A phenylalanine on a strand, set between a leucine and a glycine, is the most distinctive residue of this largely helical site. The target is a DinB-like domain-containing protein from Acidobacteriota, and the binder is an 82-residue minibinder. Nothing here has been tested at the bench: the structures and the effects on binding all come from computation.

Target sequence: MLIAGVACGLALLPRTAAAQTVPPELGQGWLPEFTLTSRQLLQLAEAMPAEKYGWRPGSGVRSVAEVYMHLALGNFFLLQQAGVPTPESAKLPAETSVTAKADVIHWLKRSLDAVRKGYEGADRQKKVQLFGKETISEGVFLRILLHDNEHMGQSIAYARMNGVVPPWSKAP

Starting binder: MTEEEVRALARRARREHPEYDNLDLGNVASNMAARKLHAERAEARRRSGLSDDEDDILDDDDYWSLYLVMVAAVAALDEMDK

Computed backbone of the complex, before any changes:
Amino acid sequence: MLIAGVACGLALLPRTAAAQTVPPELGQGWLPEFTLTSRQLLQLAEAMPAEKYGWRPGSGVRSVAEVYMHLALGNFFLLQQAGVPTPESAKLPAETSVTAKADVIHWLKRSLDAVRKGYEGADRQKKVQLFGKETISEGVFLRILLHDNEHMGQSIAYARMNGVVPPWSKAP
Amino acid sequence: MTEEEVRALARRARREHPEYDNLDLGNVASNMAARKLHAERAEARRRSGLSDDEDDILDDDDYWSLYLVMVAAVAALDEMDK
């Protein structure tokens, strides 16, 4: 009866929430996932030094500034396709005409805020067209989220190529 | 698409939606242009003997460019009518 030496009882204790790295939004639906994506995009854009906003990995590829502006303008374009018109959609700047970090982040944030508001307020079952094909507004919002994540992956690579660790990846 | 085709689509969009503002009209016109482009690509595939059992998917830069062209053309309609 000396099997009582089961210090293994400690192995039965649940790990604290502090050991988890899973964001609370993950898996919780479109709006929480978009909230997570938006936060990460803005954190990444802010972490990239201003002097790197003109950097590109090669000719024929978008610069840091151009990727974020492409996202911002694409968000307004796709919002229009989703049936949610915005004042910005009528007066979008050229993608390459906004190059300063603060201005780029301002556009990116405006576009992300507009998408969130549009999602919350829209009739998501409304029939619309996306790239000339019939769909519903919810399908366009899915396209927005996918497109934002596509370019977040691109932006992560850009950041790491410039020695910038994504802020949410700052772990020992 | 040619400039003449762009203008014709913008004018058709206005005729079909005389009450739309330029925001709504630009969106409609861009979707009309996208459908025309898809139809042209489908016809080109048929003339080449290729199957058209798969939709052409343009990259997002192509649709973005088409949207910008159509929004500009719609906005220019007032200038053309002066």

All mutations are in the binder. Each mutant is built on the running best and compared with it, beginning with the starting design, which has no reliably modelled position on the target.

The first mutant pairs R to E at position 35, in helix 2, with Y to W at position 63, in helix 3. Neither original residue has contacts that can be assigned. The pair is predicted to be deleterious. Placement stays uncertain, and the effects of the charge reversal and the larger ring cannot be separated.

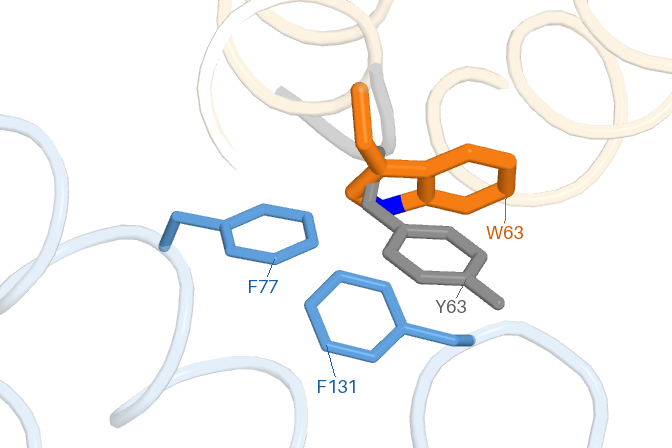
Y to W at position 63, with the old side chain in gray, the new one in orange, and target F77 and F131 in blue. Dashes in these pictures mark polar contacts in a single prediction; some don't hold up in repeat predictions, and the text doesn't count them.

N to Q at position 27 lengthens an amide in helix 2, again with no known contacts to start from. This is a poorer predicted binder, and there is no dependable complex to explain why.

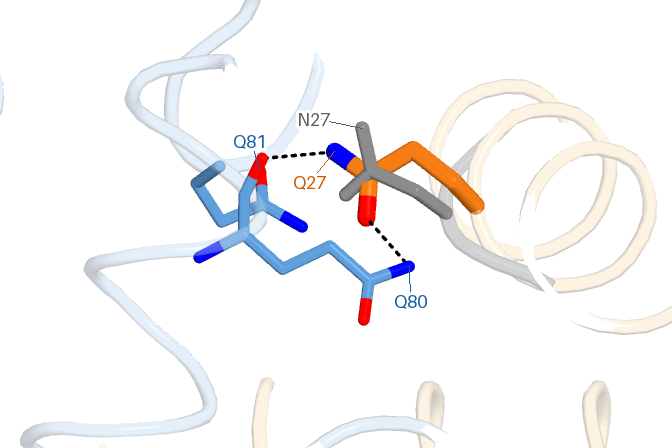
N to Q at position 27, with target Q80 and Q81.

One helical turn along, N to E at position 31 replaces a neutral amide with a longer, acidic side chain. The mutation is predicted to be deleterious. Neither version docks convincingly, so the cause is unclear.

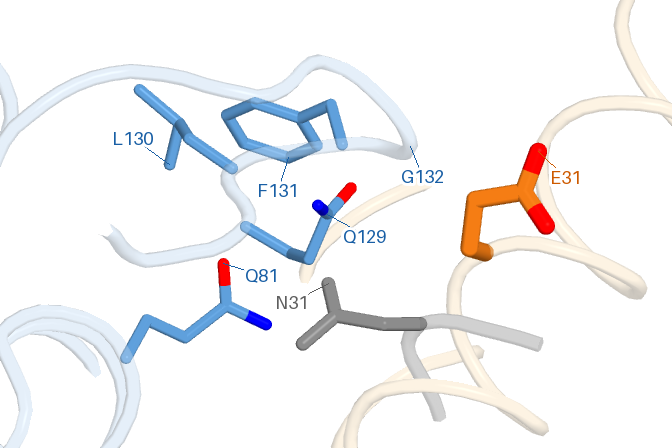
N to E at position 31, with target Q81, Q129, L130, F131 and G132.

Next come L to M at position 23 and N to I at position 31, both in helix 2 of the still unplaced binder. Together they make a poorer predicted binder. No trustworthy contacts emerge, and the starting design remains the running best.

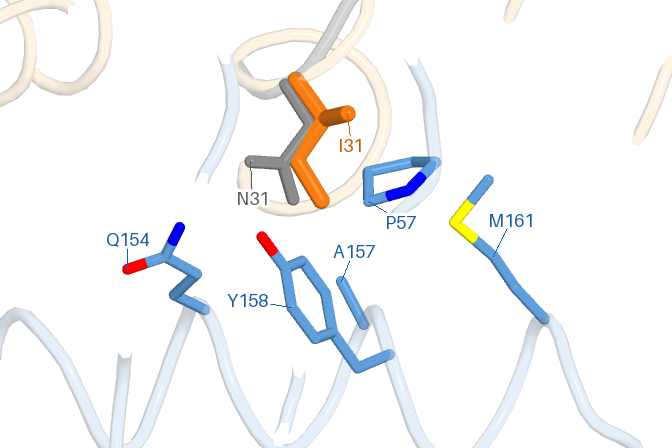
N to I at position 31, with the old binder overlaid on the new pose, beside target P57, Q154, A157, Y158 and M161.

R to K at position 35 keeps a positive charge, while L to F at position 66 adds an aromatic ring to helix 3. Neither old residue has a defined partner. The combination is predicted to be strongly beneficial and becomes the running best. A clear interface now appears: binder K35 hydrogen bonds to target Q129 and rests against G132, and binder F66 meets target F77 and F131. A ring joining two target phenylalanines could plausibly anchor the binder, though this mutant alone cannot divide the credit.

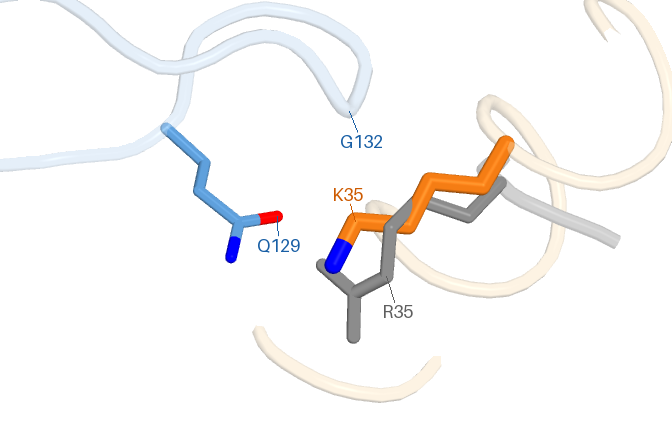
R to K at position 35, with target Q129 and G132.

D to E at position 24 extends an acid that hydrogen bonds to target Q80. The change is predicted to be neutral, so D24 stays. Binder E24 has no lasting contact with the target, which suggests that this hydrogen bond contributes little.

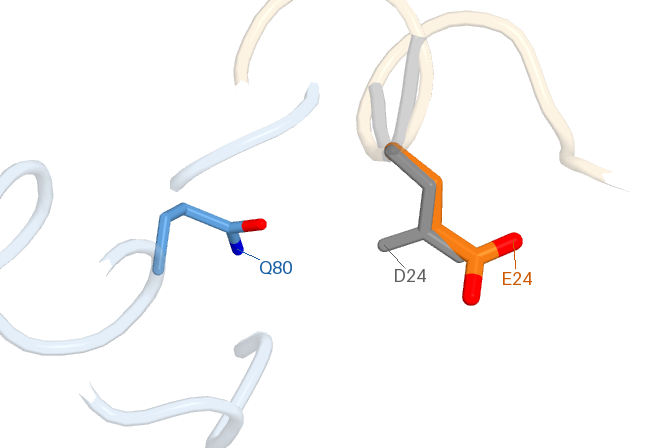
D to E at position 24, with target Q80.

N to S at position 31 shortens a residue that hydrogen bonds to target Q81 and the backbone of G132, while lying against Q129 and G132. The result is a far poorer predicted binder, with no well-defined placement. Serine can form hydrogen bonds too, but it probably lacks the reach to link the target's helix and loop as the asparagine amide does.

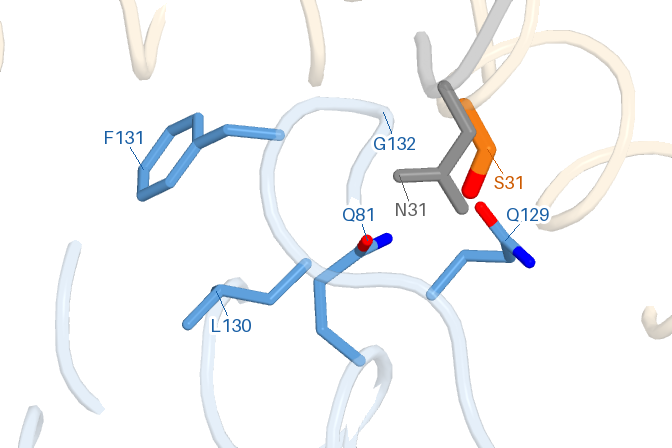
N to S at position 31, with target Q81, Q129, L130, F131 and G132.

L to F at position 23 enlarges a side chain that touches target Q80 and S89. This is predicted to be deleterious. Binder F23 contacts target Q80 and P85, and its backbone hydrogen bonds to Q80, but the S89 contact is gone. The rigid ring may fit this surface less comfortably than leucine.

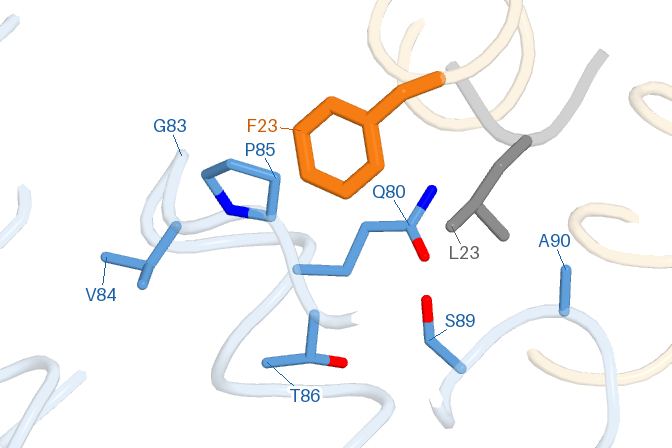
L to F at position 23, with target residues including Q80, P85, S89 and A90.

Y to W at position 63 now returns alone, in a design where the tyrosine leans on target F131. It gives a better predicted binder and is carried forward. Binder W63 keeps that contact and also reaches target H70, F77 and H147, so the larger indole probably fills this aromatic patch more completely. The same mutation was part of a poorer mutant earlier, but alongside E35 and without F66: a pair's result need not describe each member.

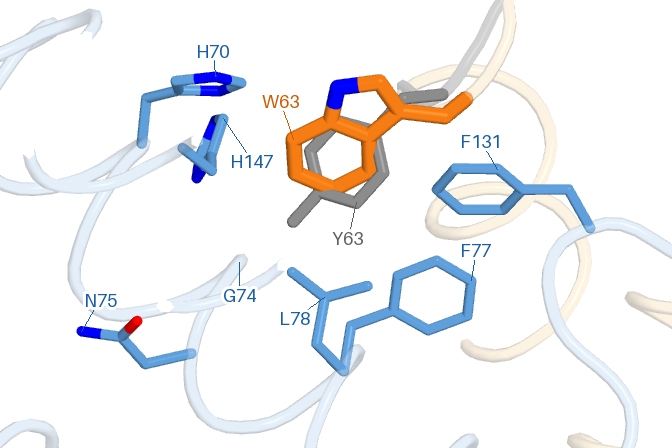
Y to W at position 63, with target H70, G74, N75, F77, L78, F131 and H147.

N to H at position 31 is combined with W to L at position 64. Binder N31 bridges target Q81 and G132, while binder W64 covers target H70, L73 and E95 and hydrogen bonds to E95. The pair is predicted to be strongly deleterious, and the modelled complex becomes unreliable. Histidine may miss the amide's geometry, and leucine lacks the indole's surface and NH group. Either or both could be responsible.

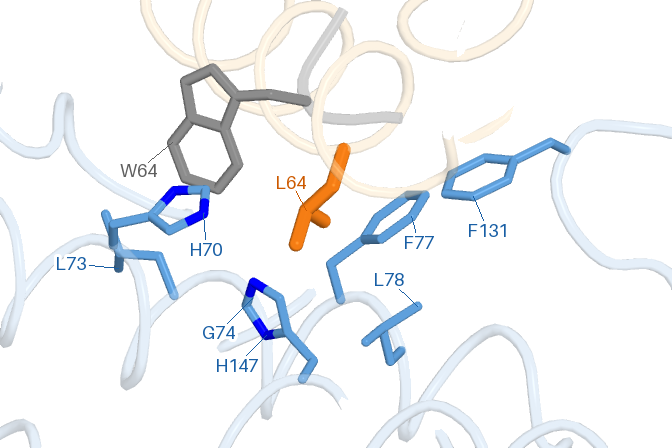
W to L at position 64, with target residues including H70, L73, G74 and F77.

F to L at position 66 restores the starting residue where the ring currently contacts target F131. A far poorer predicted binder results. It has no secure placement even with K35 and W63 present, which isolates F66 as important. Leucine is also hydrophobic, so the ring's size or flat face is probably what matters.

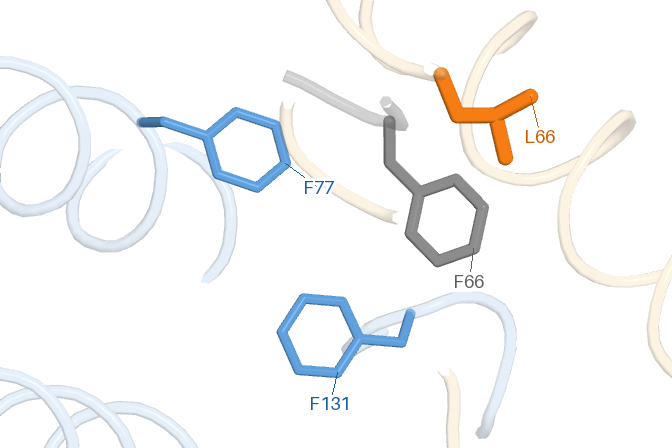
F to L at position 66, with target F77 and F131.

L to F at position 23 is tried again, now with W63 in place and the leucine still against target Q80 and S89. This time it is predicted to be strongly deleterious. Binder F23 touches target Q80, P85, S89 and A90 and makes a backbone hydrogen bond to Q80, but binder N31 loses its hydrogen bond to target Q81. The extra bulk may nudge helix 2 out of position, trading a valuable interaction for more local contact.

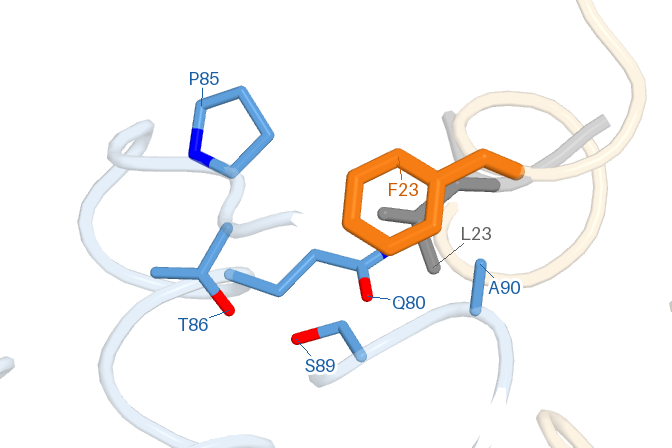
L to F at position 23, with target Q80, P85, T86, S89 and A90.

A to V at position 34 comes with Y to G at position 67. The alanine sits against target F131, and the tyrosine against target L73, F77 and L92. This mutant is a far poorer predicted binder and cannot be placed with confidence. Valine may crowd F131, while glycine removes a side chain and tends to destabilize helices, but neither mutation is tested alone.

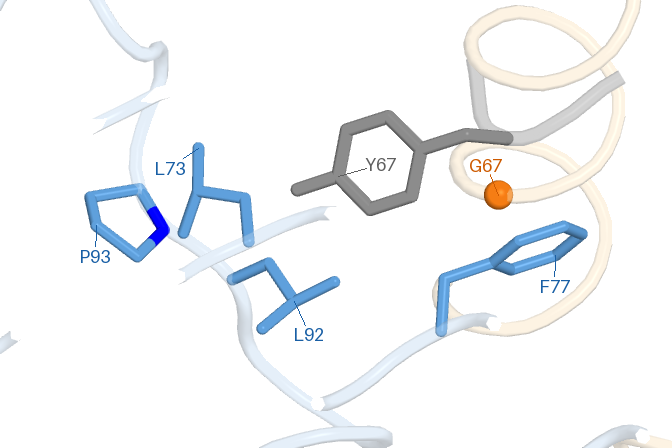
Y to G at position 67, with target L73, F77, L92 and P93.

Another mutant joins N to S at position 31, the bridge between target Q81 and G132, with D to A at position 55, a loop residue that forms a salt bridge with target K133. The prediction is strongly deleterious. The binder shifts to a different pose, where S31 only grazes target P57 and G58 and A55 has no consistent partner. Serine alone was already very costly, so this says little about the salt bridge.

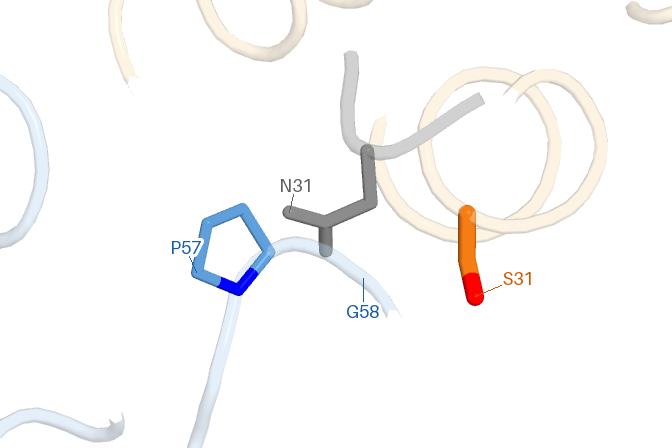
N to S at position 31, with the old binder overlaid on the new pose, beside target P57 and G58.

L to M at position 58 alters a loop residue that rests on target F131. The mutation is predicted to be neutral, and leucine is retained. Binder M58 only brushes F131, suggesting that close packing from this position is not essential.

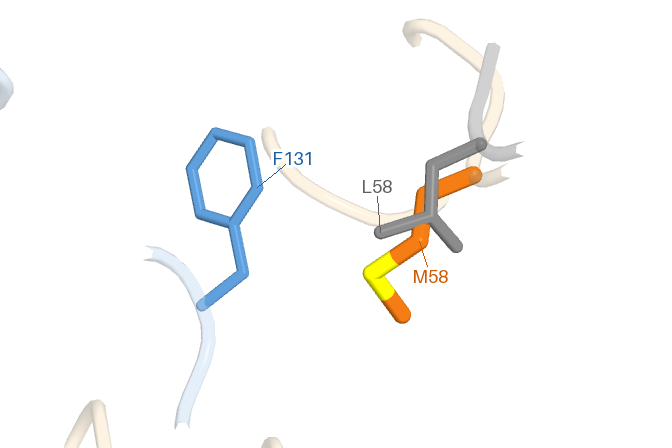
L to M at position 58, with target F131.

Y to L at position 67 puts a smaller, aliphatic side chain where the ring contacts target L73, F77 and L92. It is predicted to be beneficial and joins the running best. Binder L67 keeps target L73 and F77, while binder V71 picks up target L92 and binder L23 gains target A90. Leucine may let the helices settle more snugly while preserving hydrophobic contact that glycine could not supply.

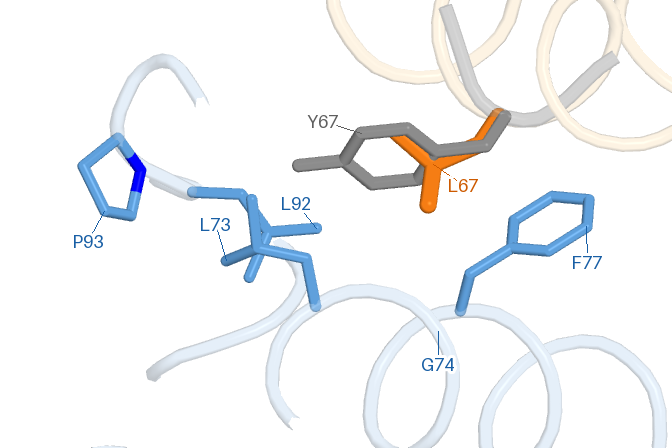
Y to L at position 67, with target L73, G74, F77, L92 and P93.

W to E at position 63 exchanges the indole, which lies against target H70, G74, F77, F131 and H147, for a carboxylate. The mutant is a far poorer predicted binder, with no reliable docking, so W63 stays. Glutamate probably leaves the patch underfilled and brings a charge that is costly to bury, consistent with tryptophan's advantage over the smaller tyrosine.

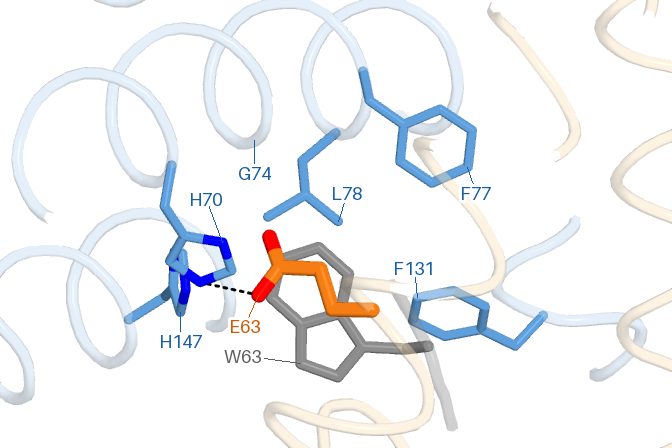
W to E at position 63, with target H70, G74, F77, L78, F131 and H147.

The best design overall carries R to K at position 35, Y to W at position 63, L to F at position 66 and Y to L at position 67. It is a far better predicted binder than the start, with a confidently modelled interface.

Final binder: MTEEEVRALARRARREHPEYDNLDLGNVASNMAAKKLHAERAEARRRSGLSDDEDDILDDDDWWSFLLVMVAAVAALDEMDK

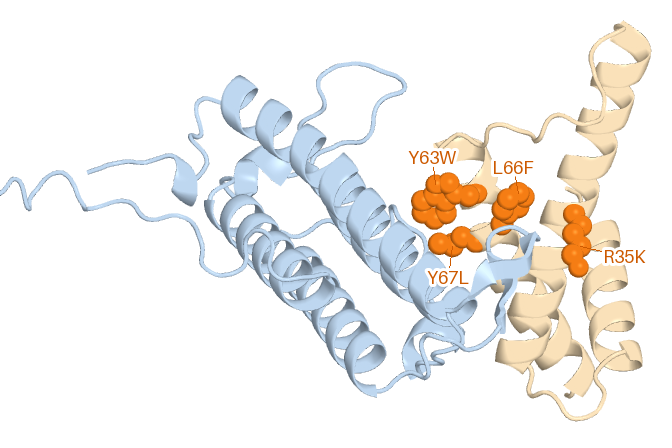
The final complex, with the target in pale blue, the binder in pale orange and the side chains that differ from the start as orange spheres.

For this target, the predictions favor a hydrophobic face on binder helix 3 fitted around target F77 and F131. That means a large aromatic at position 63, with tryptophan the best tried, phenylalanine at 66, and a medium-sized hydrophobic residue such as leucine at 67. Binder W64 and A34 also contribute contacts and are sensible to keep, although each was changed only as part of a pair.

On helix 2, the predictions favor asparagine at position 31, linking target Q81 to the backbone of G132, and leucine over phenylalanine at 23. Binder K35 adds a hydrogen bond to target Q129, but its separate value is unknown. Binder positions 24 and 58 tolerate the conservative swaps tried. The changes to avoid, on these predictions, are an acid at 63, loss of the ring at 66, extra bulk at 23 and any of the tested replacements for N31.